The surface covered by this nanobody lies mainly on the β-strands of its target, the T9SS type A sorting domain-containing protein from a Chitinophagaceae bacterium. It combines exposed hydrophobic side chains with polar groups and accessible backbone.

Target sequence: MFGDAVLWQVYPNPSPGKFNLIYQLNSGEKLIASLYDAKGSLVKEYRISANGFLQKLNIDVSANNYASGMYLLKVNAAGNQQSFKMYKQ

Starting nanobody: QVQLVESGGGLVQAGGSLRLACIASGRTSGIYLMAWFRQAPGKEREFVAAILLSSGVTYYGESVKGRFTISRDNAKNTVYLQMNRLKPEDTAVYFCAADDENTETESGGDIPYFWGQGTQVTVSS

Predicted structure:
Amino acid sequence: MFGDAVLWQVYPNPSPGKFNLIYQLNSGEKLIASLYDAKGSLVKEYRISANGFLQKLNIDVSANNYASGMYLLKVNAAGNQQSFKMYKQ
Amino acid sequence: QVQLVESGGGLVQAGGSLRLACIASGRTSGIYLMAWFRQAPGKEREFVAAILLSSGVTYYGESVKGRFTISRDNAKNTVYLQMNRLKPEDTAVYFCAADDENTETESGGDIPYFWGQGTQVTVSS
């Protein structure tokens, strides 16, 4: 059971290709978000240092070279992991 | 352009309760998050609470956790802040804030809020 997993949210979902990860972590904590396409290929990776406030990360796969369909966002921070299924329309 | 109008502020004795409301109008279709901040004289603006409008997930600042509750009424484009067990330290101007799903941050960062004009809350001893 991950103690802070409920605080991480992705909006909007589904979306035409622009998504937002909402997160809040202690100042100085690292967050790594890895985005995979339906084939399991890594599409993008984000490495963020948190500042202690509620923050957001834009995740943009709206360009035409990113296929419509399912993407998996794996988020790792503070010893916790959560995955989000994101649907590009 | 979204407009946020706060109401419900006033003078209350310590230990009392107040309920603030914030009504969003204008271009609200992309608003996914609404929040309350406060600013006391001589202090930085402080995060109080936030709510994701679709899911109802809430976030709270540590100083108000357990005493304040944020809630929403999506049919009215309104969020509320129920403030219980008020202390003189809660005296501040309370600002409603909102974010649109299309606003951008640079490689993750502070949410670029739209702001209301604020409502005064004064808690007397």
């Amino acid at each position: 059971m991950f103690g802070d997993a409920v605080l991480w949210q992705v909006y909007p979902n589904p979306s035409p290709g622009k998504f937002n990860l909402i997160y809040q972590l202690n100042s100085g904590e690292k967050l790594i978000a890895s985005l995979y396409d339906a084939k399991g290929s890594l599409v993008k990776e984000y490495r963020i240092s948190a500042n202690g406030f509620l923050q957001k990360l834009n995740i943009d796969v709206s360009a035409n070279n990113y296929a419509s369909g399912m993407y998996l966002l794996k988020v790792n921070a503070a010893g916790n992991q959560q995955s989000f299924k994101m649907y590009k329309q | 352009q979204v407009q946020l109008v706060e109401s419900g502020g006033g003078l209350v004795q310590a230990g009392g309760s107040l309920r603030l409301a914030c009504i969003a109008s204008g271009r609200t279709s992309g608003i996914y998050l609404m929040a309350w901040f406060r600013q006391a004289p001589g202090k930085e603006r402080e995060f109080v609470a936030a709510i994701l409008l679709s899911s109802g997930v809430t976030y709270y600042g540590e100083s108000v956790k357990g005493r304040f509750t944020i809630s929403r009424d999506n049919a009215k484009n309104t969020v509320y802040l129920q403030m219980n067990r008020l202390k003189p330290e809660d005296t501040a101007v309370y600002f409603c804030a909102a974010d649109d799903e299309n606003t951008e941050t640079e490689s993750g960062g502070d949410i670029p809020y739209f702001w209301g004009q604020g409502t005064q809350v004064t808690v007397s001893s």

Residues are numbered sequentially along each chain, not by an antibody scheme. Initially, CDR1 and CDR2 covered target Leu7, Gln9, Tyr11, Ile22 and Leu54, while CDR3 gathered around target Lys56. All structures and outcomes here were predicted computationally, and none was tested experimentally.

## Trial 1: Thr103Leu

Thr103 in CDR3 hydrogen-bonded to target Lys56 and Asn58. Replacing it with leucine improved predicted binding, and this variant became the working design. Leu103 made no stable contact, so the benefit was probably indirect: among other rearrangements, binder Tyr32, Leu33 and Phe47 gained contact with target Pro12, Ile22 and Leu54, respectively.

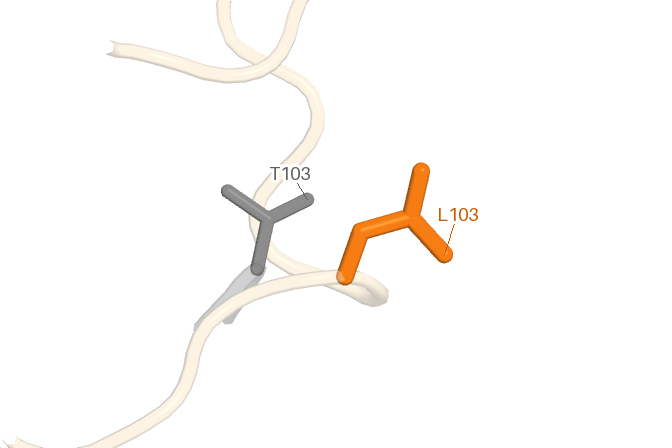
Thr103Leu, with the old binder overlaid on the new pose; old side chains are gray, new ones orange, and target residues, when close enough to draw, blue. In every panel, a dashed line is a polar contact in that particular model; only those that persist from model to model count as bonds in the text.

## Trial 2: Asp99Glu and Asn102Lys

In CDR3, Asp99 formed a salt bridge with target Lys56, whereas Asn102 had no regular partner. Computed binding went up with this pair, and both mutations were kept. Glu99 preserved the bridge, lay against target Lys56 and Tyr11, and hydrogen-bonded to the latter. Lys102 remained free. Glutamate's longer reach is a plausible cause, though it was not tested alone.

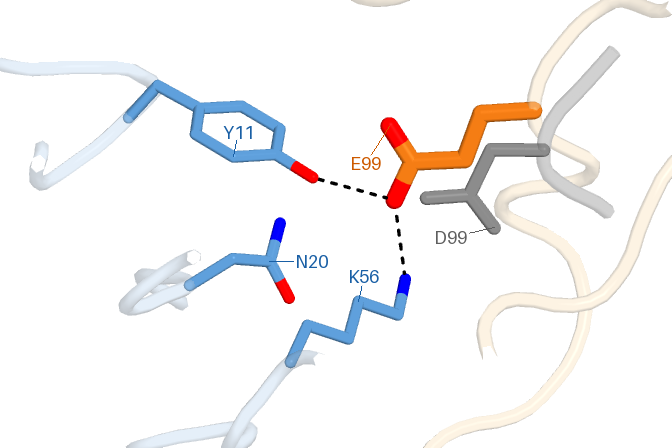
Asp99Glu with target Tyr11, Asn20 and Lys56.

## Trial 3: Thr105Ser

Thr105 in CDR3 only grazed target Asn58. With serine, predicted binding was essentially unchanged, and threonine was retained. Serine made the same marginal contact, suggesting that the methyl group mattered little.

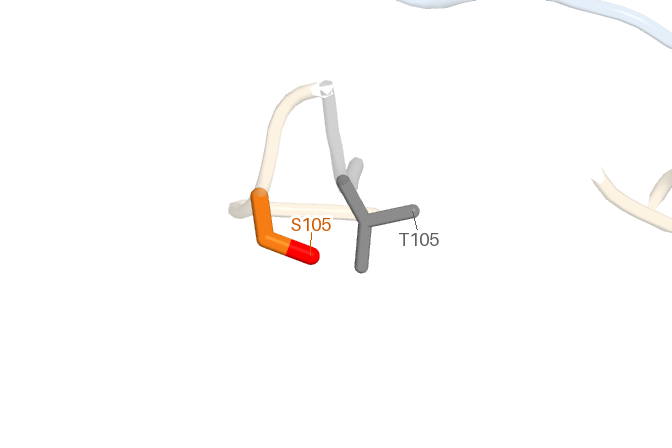
Thr105Ser, with no target residue near enough to show.

## Trial 4: Ser55Tyr and Gly108Ile

Ser55 in CDR2 brushed target Gln9, and Gly108 in CDR3 lay loosely beside target Tyr23, Ile48, Lys56 and Leu57. The modelled interface improved, and both mutations entered the working design. Tyr55 rested against target Gln9 and Tyr11 and hydrogen-bonded to the Val10 backbone, while Ile108 stayed peripheral. These additions may have outweighed losses elsewhere, including the links from binder Glu106 to target Lys44 and Tyr46.

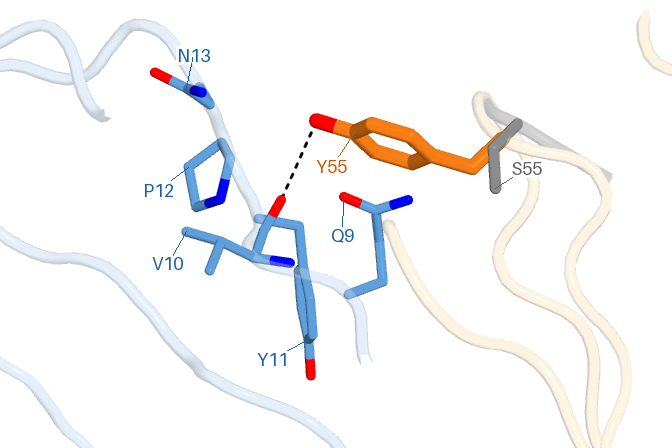
Ser55Tyr beside target Gln9 through Asn13.

## Trial 5: Leu52Phe and Tyr113Phe

Leu52 in CDR2 sat against target Gln9 and Tyr11, while Tyr113 in CDR3 scarcely reached target Leu54. Predicted binding was greatly reduced, and the pair was discarded. The nanobody could not be placed reliably, so contacts offered no explanation.

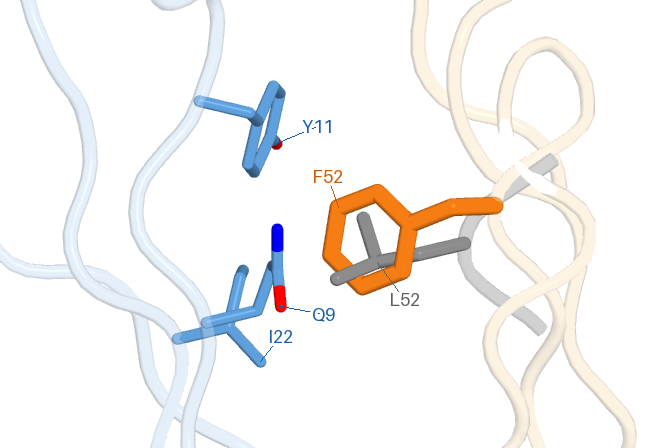
Leu52Phe with target Gln9, Tyr11 and Ile22.

## Trial 6: Leu52Val and Tyr59Trp

Leu52, on target Gln9 and Tyr11, was mutated together with Tyr59 of CDR2, which covered target Leu7, Ile22 and Leu54 and hydrogen-bonded to the Leu7 backbone. The variant was far inferior by the score and was dropped. Trp59 kept those contacts and added target Trp8, but Val52 lost Gln9, and binder Tyr55 and Tyr60 lost hydrogen bonds to target Val10 and Gln24. The altered sizes may have unsettled CDR2.

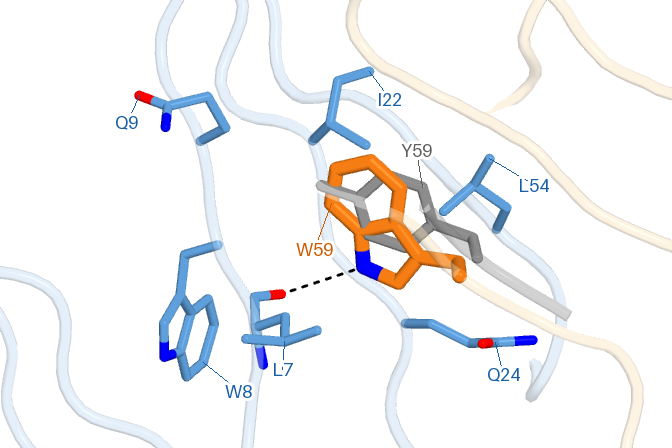
Tyr59Trp among target Leu7, Trp8, Ile22 and Leu54.

## Trial 7: Leu33Gly and Leu52Tyr

Leu33 in CDR1 contacted target Ile22, and binder Leu52 contacted Gln9 and Tyr11. Computed binding fell sharply, and both leucines stayed. No dependable pose emerged; a cavity at position 33 or poor fit at 52 could have contributed.

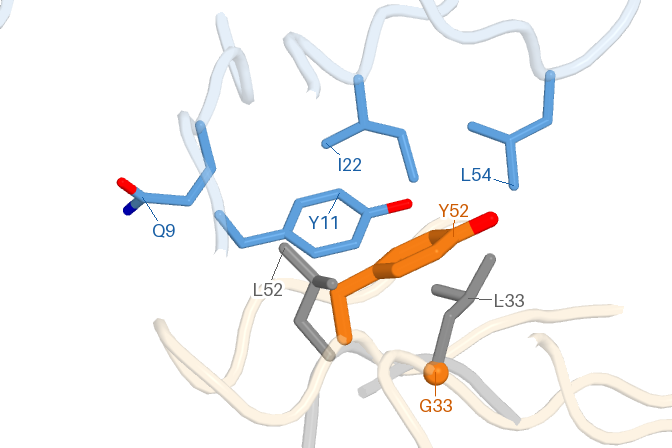
Leu33Gly and Leu52Tyr overlaid on the earlier pose, with target Gln9, Tyr11, Ile22 and Leu54.

## Trial 8: Tyr59Ile and Gly109Pro

Binder Tyr59 spanned target Leu7, Ile22 and Leu54, and Gly109 in CDR3 paired with target Lys56 through backbone hydrogen bonding. The modelled interface deteriorated severely, so neither mutation was kept. The pose was too uncertain to interpret, although isoleucine lacks tyrosine's ring and hydroxyl, and proline restricts the backbone and has no amide hydrogen.

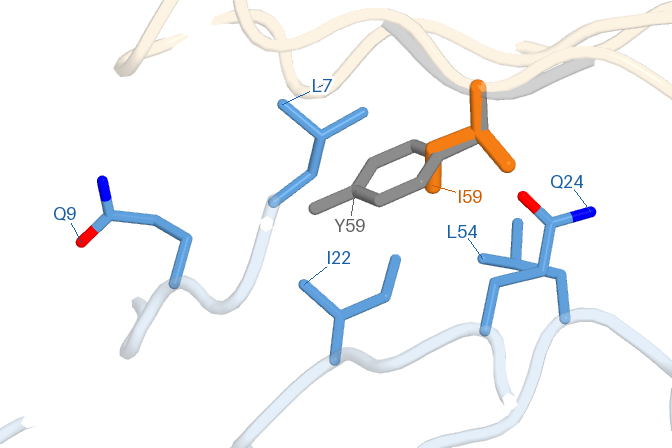
Tyr59Ile overlaid on the earlier pose, near target Leu7, Ile22 and Leu54.

## Trial 9: Tyr55Phe

This mutation removed the hydroxyl from binder Tyr55, which touched target Gln9 and Tyr11 and bonded to the Val10 backbone. Predicted binding was reduced, and tyrosine stayed. Phe55 retained only the Gln9 contact, implying that the hydroxyl helped anchor the ring.

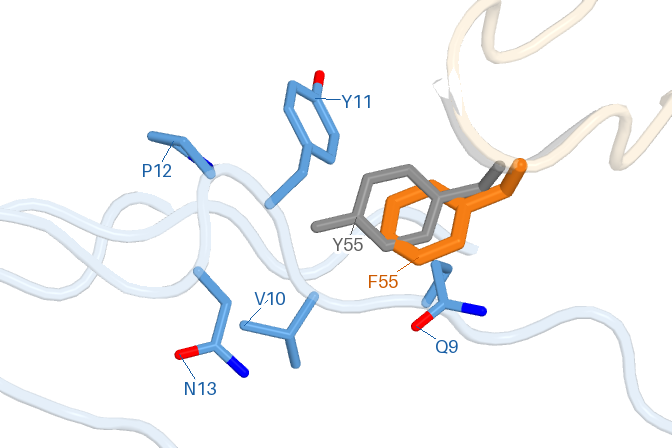
Tyr55Phe beside target Gln9, Val10 and Tyr11.

## Trial 10: Tyr32Asn and Tyr59Arg

Tyr32 in CDR1 lay on target Tyr11 and Pro12, and binder Tyr59 on Leu7, Ile22 and Leu54. By the score, the double mutant was much inferior, and it was set aside. Asn32 lost Pro12. Arg59 gained a salt bridge to target Asp4 and hydrogen bonds to Gln24 but left Ile22 and Leu54. The polar gains apparently could not replace the hydrophobic packing.

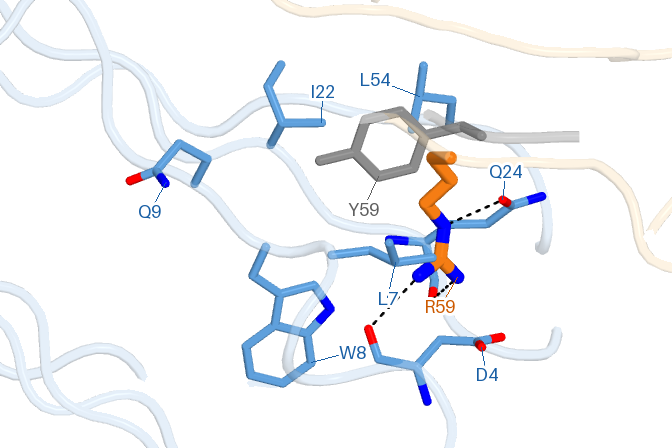
Tyr59Arg with target Asp4, Leu7, Ile22, Gln24 and Leu54.

## Trial 11: Tyr55Trp and Ile111Phe

Binder Tyr55 engaged target Gln9 through Tyr11, and Ile111 in CDR3 nestled against target Leu54, Gln55 and Lys56. Enlarging both sent computed binding steeply down, and the working design stood. The variant had no trustworthy placement, leaving crowding as only a possible cause.

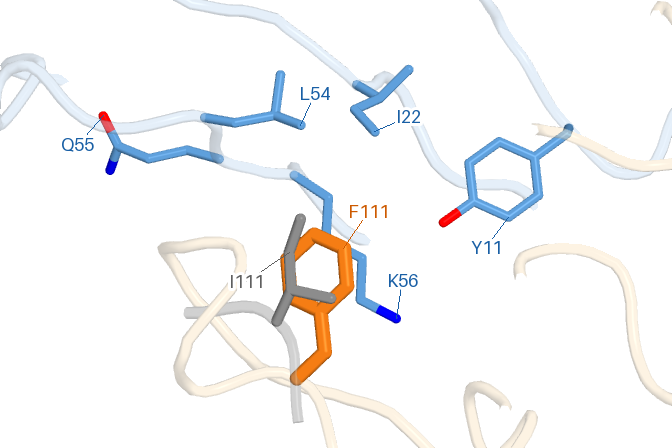
Ile111Phe near target Leu54, Gln55 and Lys56.

## Trial 12: Val57Ile and Thr58Ala

In CDR2, Val57 leaned on target Leu7, which Thr58 only skimmed. Predicted binding improved, and both mutations were carried forward. Ile57 reached target Gln9 as well as Leu7, while Ala58 remained marginal. Binder Glu62 gained a hydrogen bond to the target Met1 backbone, though Tyr55 lost contact with target Tyr11. Isoleucine may have filled the space better, but its effect was not isolated.

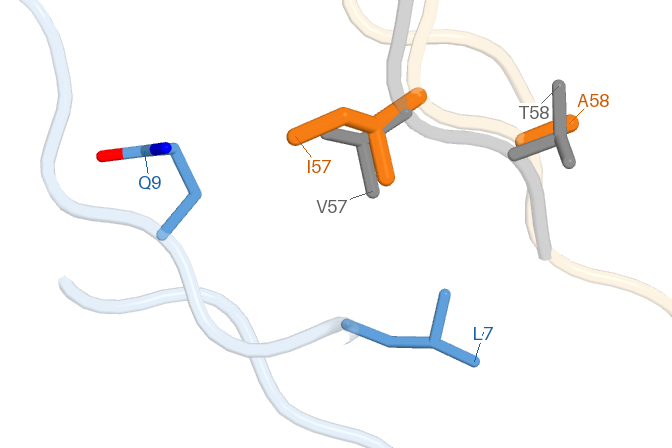
Val57Ile and Thr58Ala with target Leu7 and Gln9.

## Trial 13: Ile111Val

Binder Ile111, against target Leu54, Gln55 and Lys56, was shortened by one carbon. Computed binding went down, and isoleucine was retained. Val111 had no persistent contact, and the backbone bond from binder Gly109 to target Lys56 disappeared, while binder Glu104 approached the like-charged target Asp60. Isoleucine probably helped hold CDR3 in position.

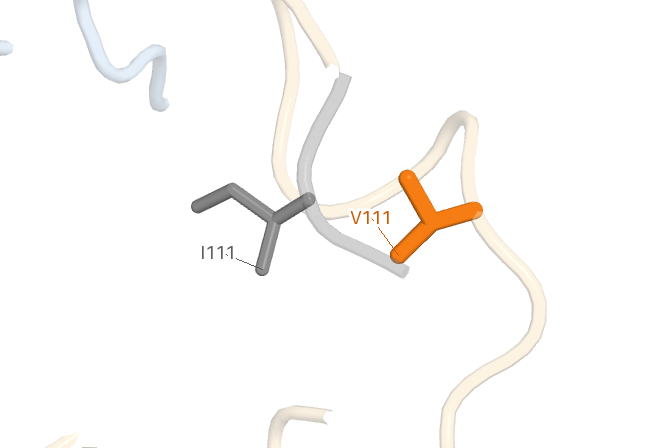
Ile111Val, with the old binder overlaid on the new pose and no target residue within drawing range.

## Trial 14: Ile57His and Tyr59Val

Binder Ile57 touched target Leu7 and Gln9, while Tyr59 covered target Leu7, Ile22 and Leu54. A large reduction in predicted binding excluded this pair. His57 hydrogen-bonded to Gln9 but lost Leu7, and Val59 hardly reached the target. Uncovering the hydrophobic patch was a likely cost.

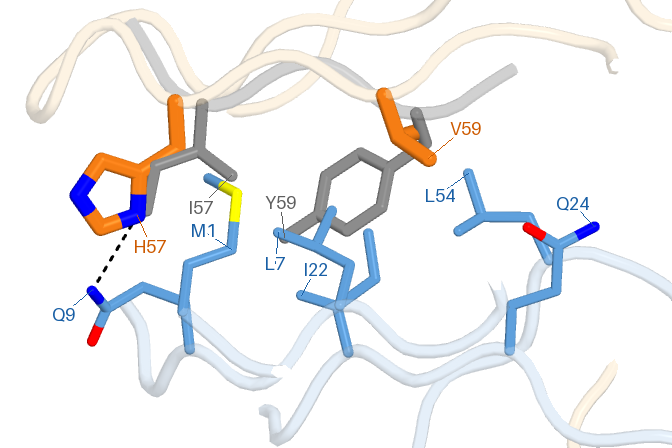
Ile57His and Tyr59Val with target Leu7, Gln9, Ile22, Gln24 and Leu54.

## Trial 15: Tyr32Asp and Gly109Tyr

Binder Tyr32 contacted target Tyr11 and Pro12, and Gly109 bonded to the target Lys56 backbone. The modelled interface deteriorated, and neither mutation was adopted. Tyr109 kept the backbone bond and added target Ile48 and Leu57, whereas Asp32 lost Pro12. Either that loss or the replacement of glycine could have been responsible.

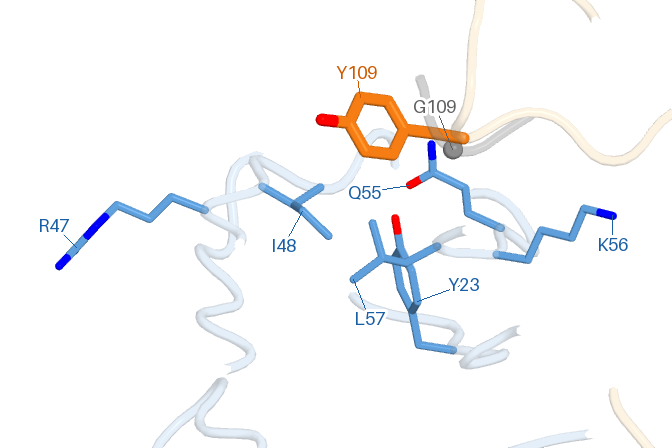
Gly109Tyr among target Ile48, Lys56 and Leu57.

## Trial 16: Gly109Gln

Binder Gly109, the backbone partner of target Lys56, was next mutated alone. The result was far inferior by the score, so glycine remained. Gln109 preserved the bond and touched target Ile48, while binder Glu62 lost its bond to target Met1. These contacts hardly explain so large a drop; the loop may depend on glycine's conformational freedom.

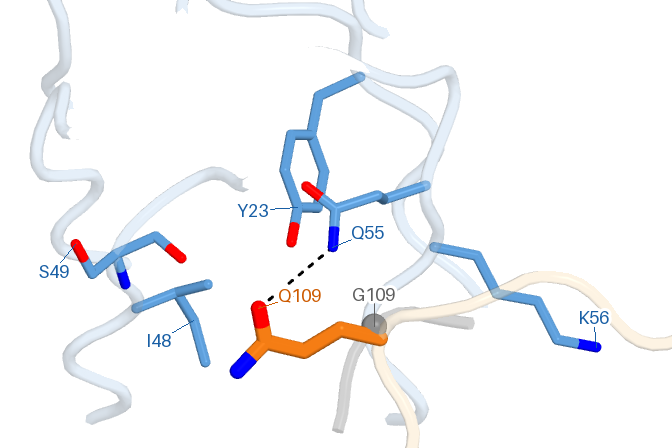
Gly109Gln near target Ile48, Gln55 and Lys56.

## Trial 17: Tyr59His and Tyr113Arg

Binder Tyr59 lay across target Leu7, Ile22 and Leu54, and binder Tyr113 just reached Leu54. Computed binding dropped greatly, and the pair was rejected. The nanobody shifted, with His59 engaging target Ala5 and Trp8, Arg113 finding no lasting partner, and Tyr55 releasing target Gln9 and Val10. Losing Tyr59 may have permitted the shift, though Arg113 could also have contributed.

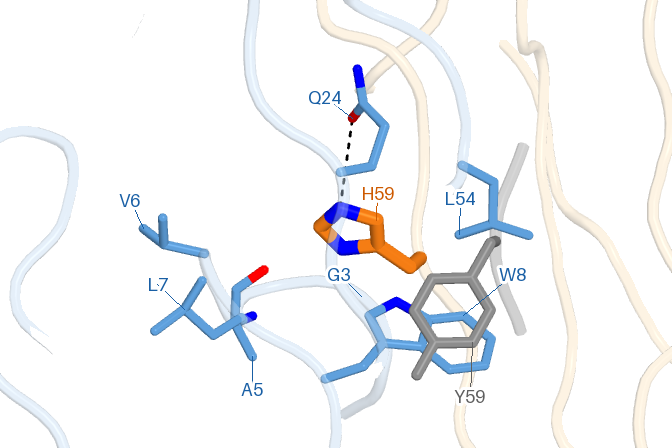
Tyr59His with target Ala5, Leu7, Trp8 and Leu54.

## The resulting design and the target's preferences

The best design came from trial 12 and was far superior to the start in predicted binding, with a confidently modelled interface. It carried Ser55Tyr, Val57Ile, Thr58Ala, Asp99Glu, Asn102Lys, Thr103Leu and Gly108Ile.

Final nanobody: QVQLVESGGGLVQAGGSLRLACIASGRTSGIYLMAWFRQAPGKEREFVAAILLSYGIAYYGESVKGRFTISRDNAKNTVYLQMNRLKPEDTAVYFCAAEDEKLETESIGDIPYFWGQGTQVTVSS

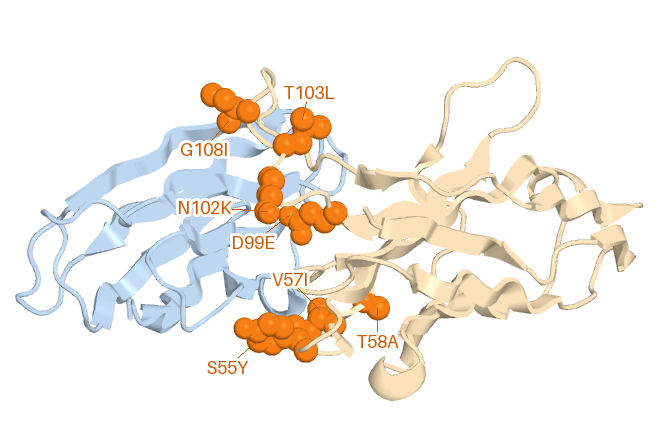
The final complex, with the target pale blue, the binder pale orange and side chains that differ from the start as orange spheres.

The predictions favored hydrophobic coverage of target Leu7, Ile22 and Leu54 by binder Tyr59, Ile57, Leu33 and Phe47. Along target Gln9 to Pro12, they favored leucine at binder position 52 and tyrosines at 32 and 55, the latter offering its hydroxyl to the target backbone. Around target Lys56, the preferred binder residues were a long acidic side chain at 99, supported by Glu101, glycine at 109 and isoleucine at 111.

Single mutations argued against removing the hydroxyl at 55, shortening 111 or placing glutamine at 109. Every variant that replaced Leu52 or Tyr59 had much lower predicted binding, although each also carried another mutation. Overall, the predictions favored preserving close packing and backbone hydrogen bonds over trading them for new polar contacts.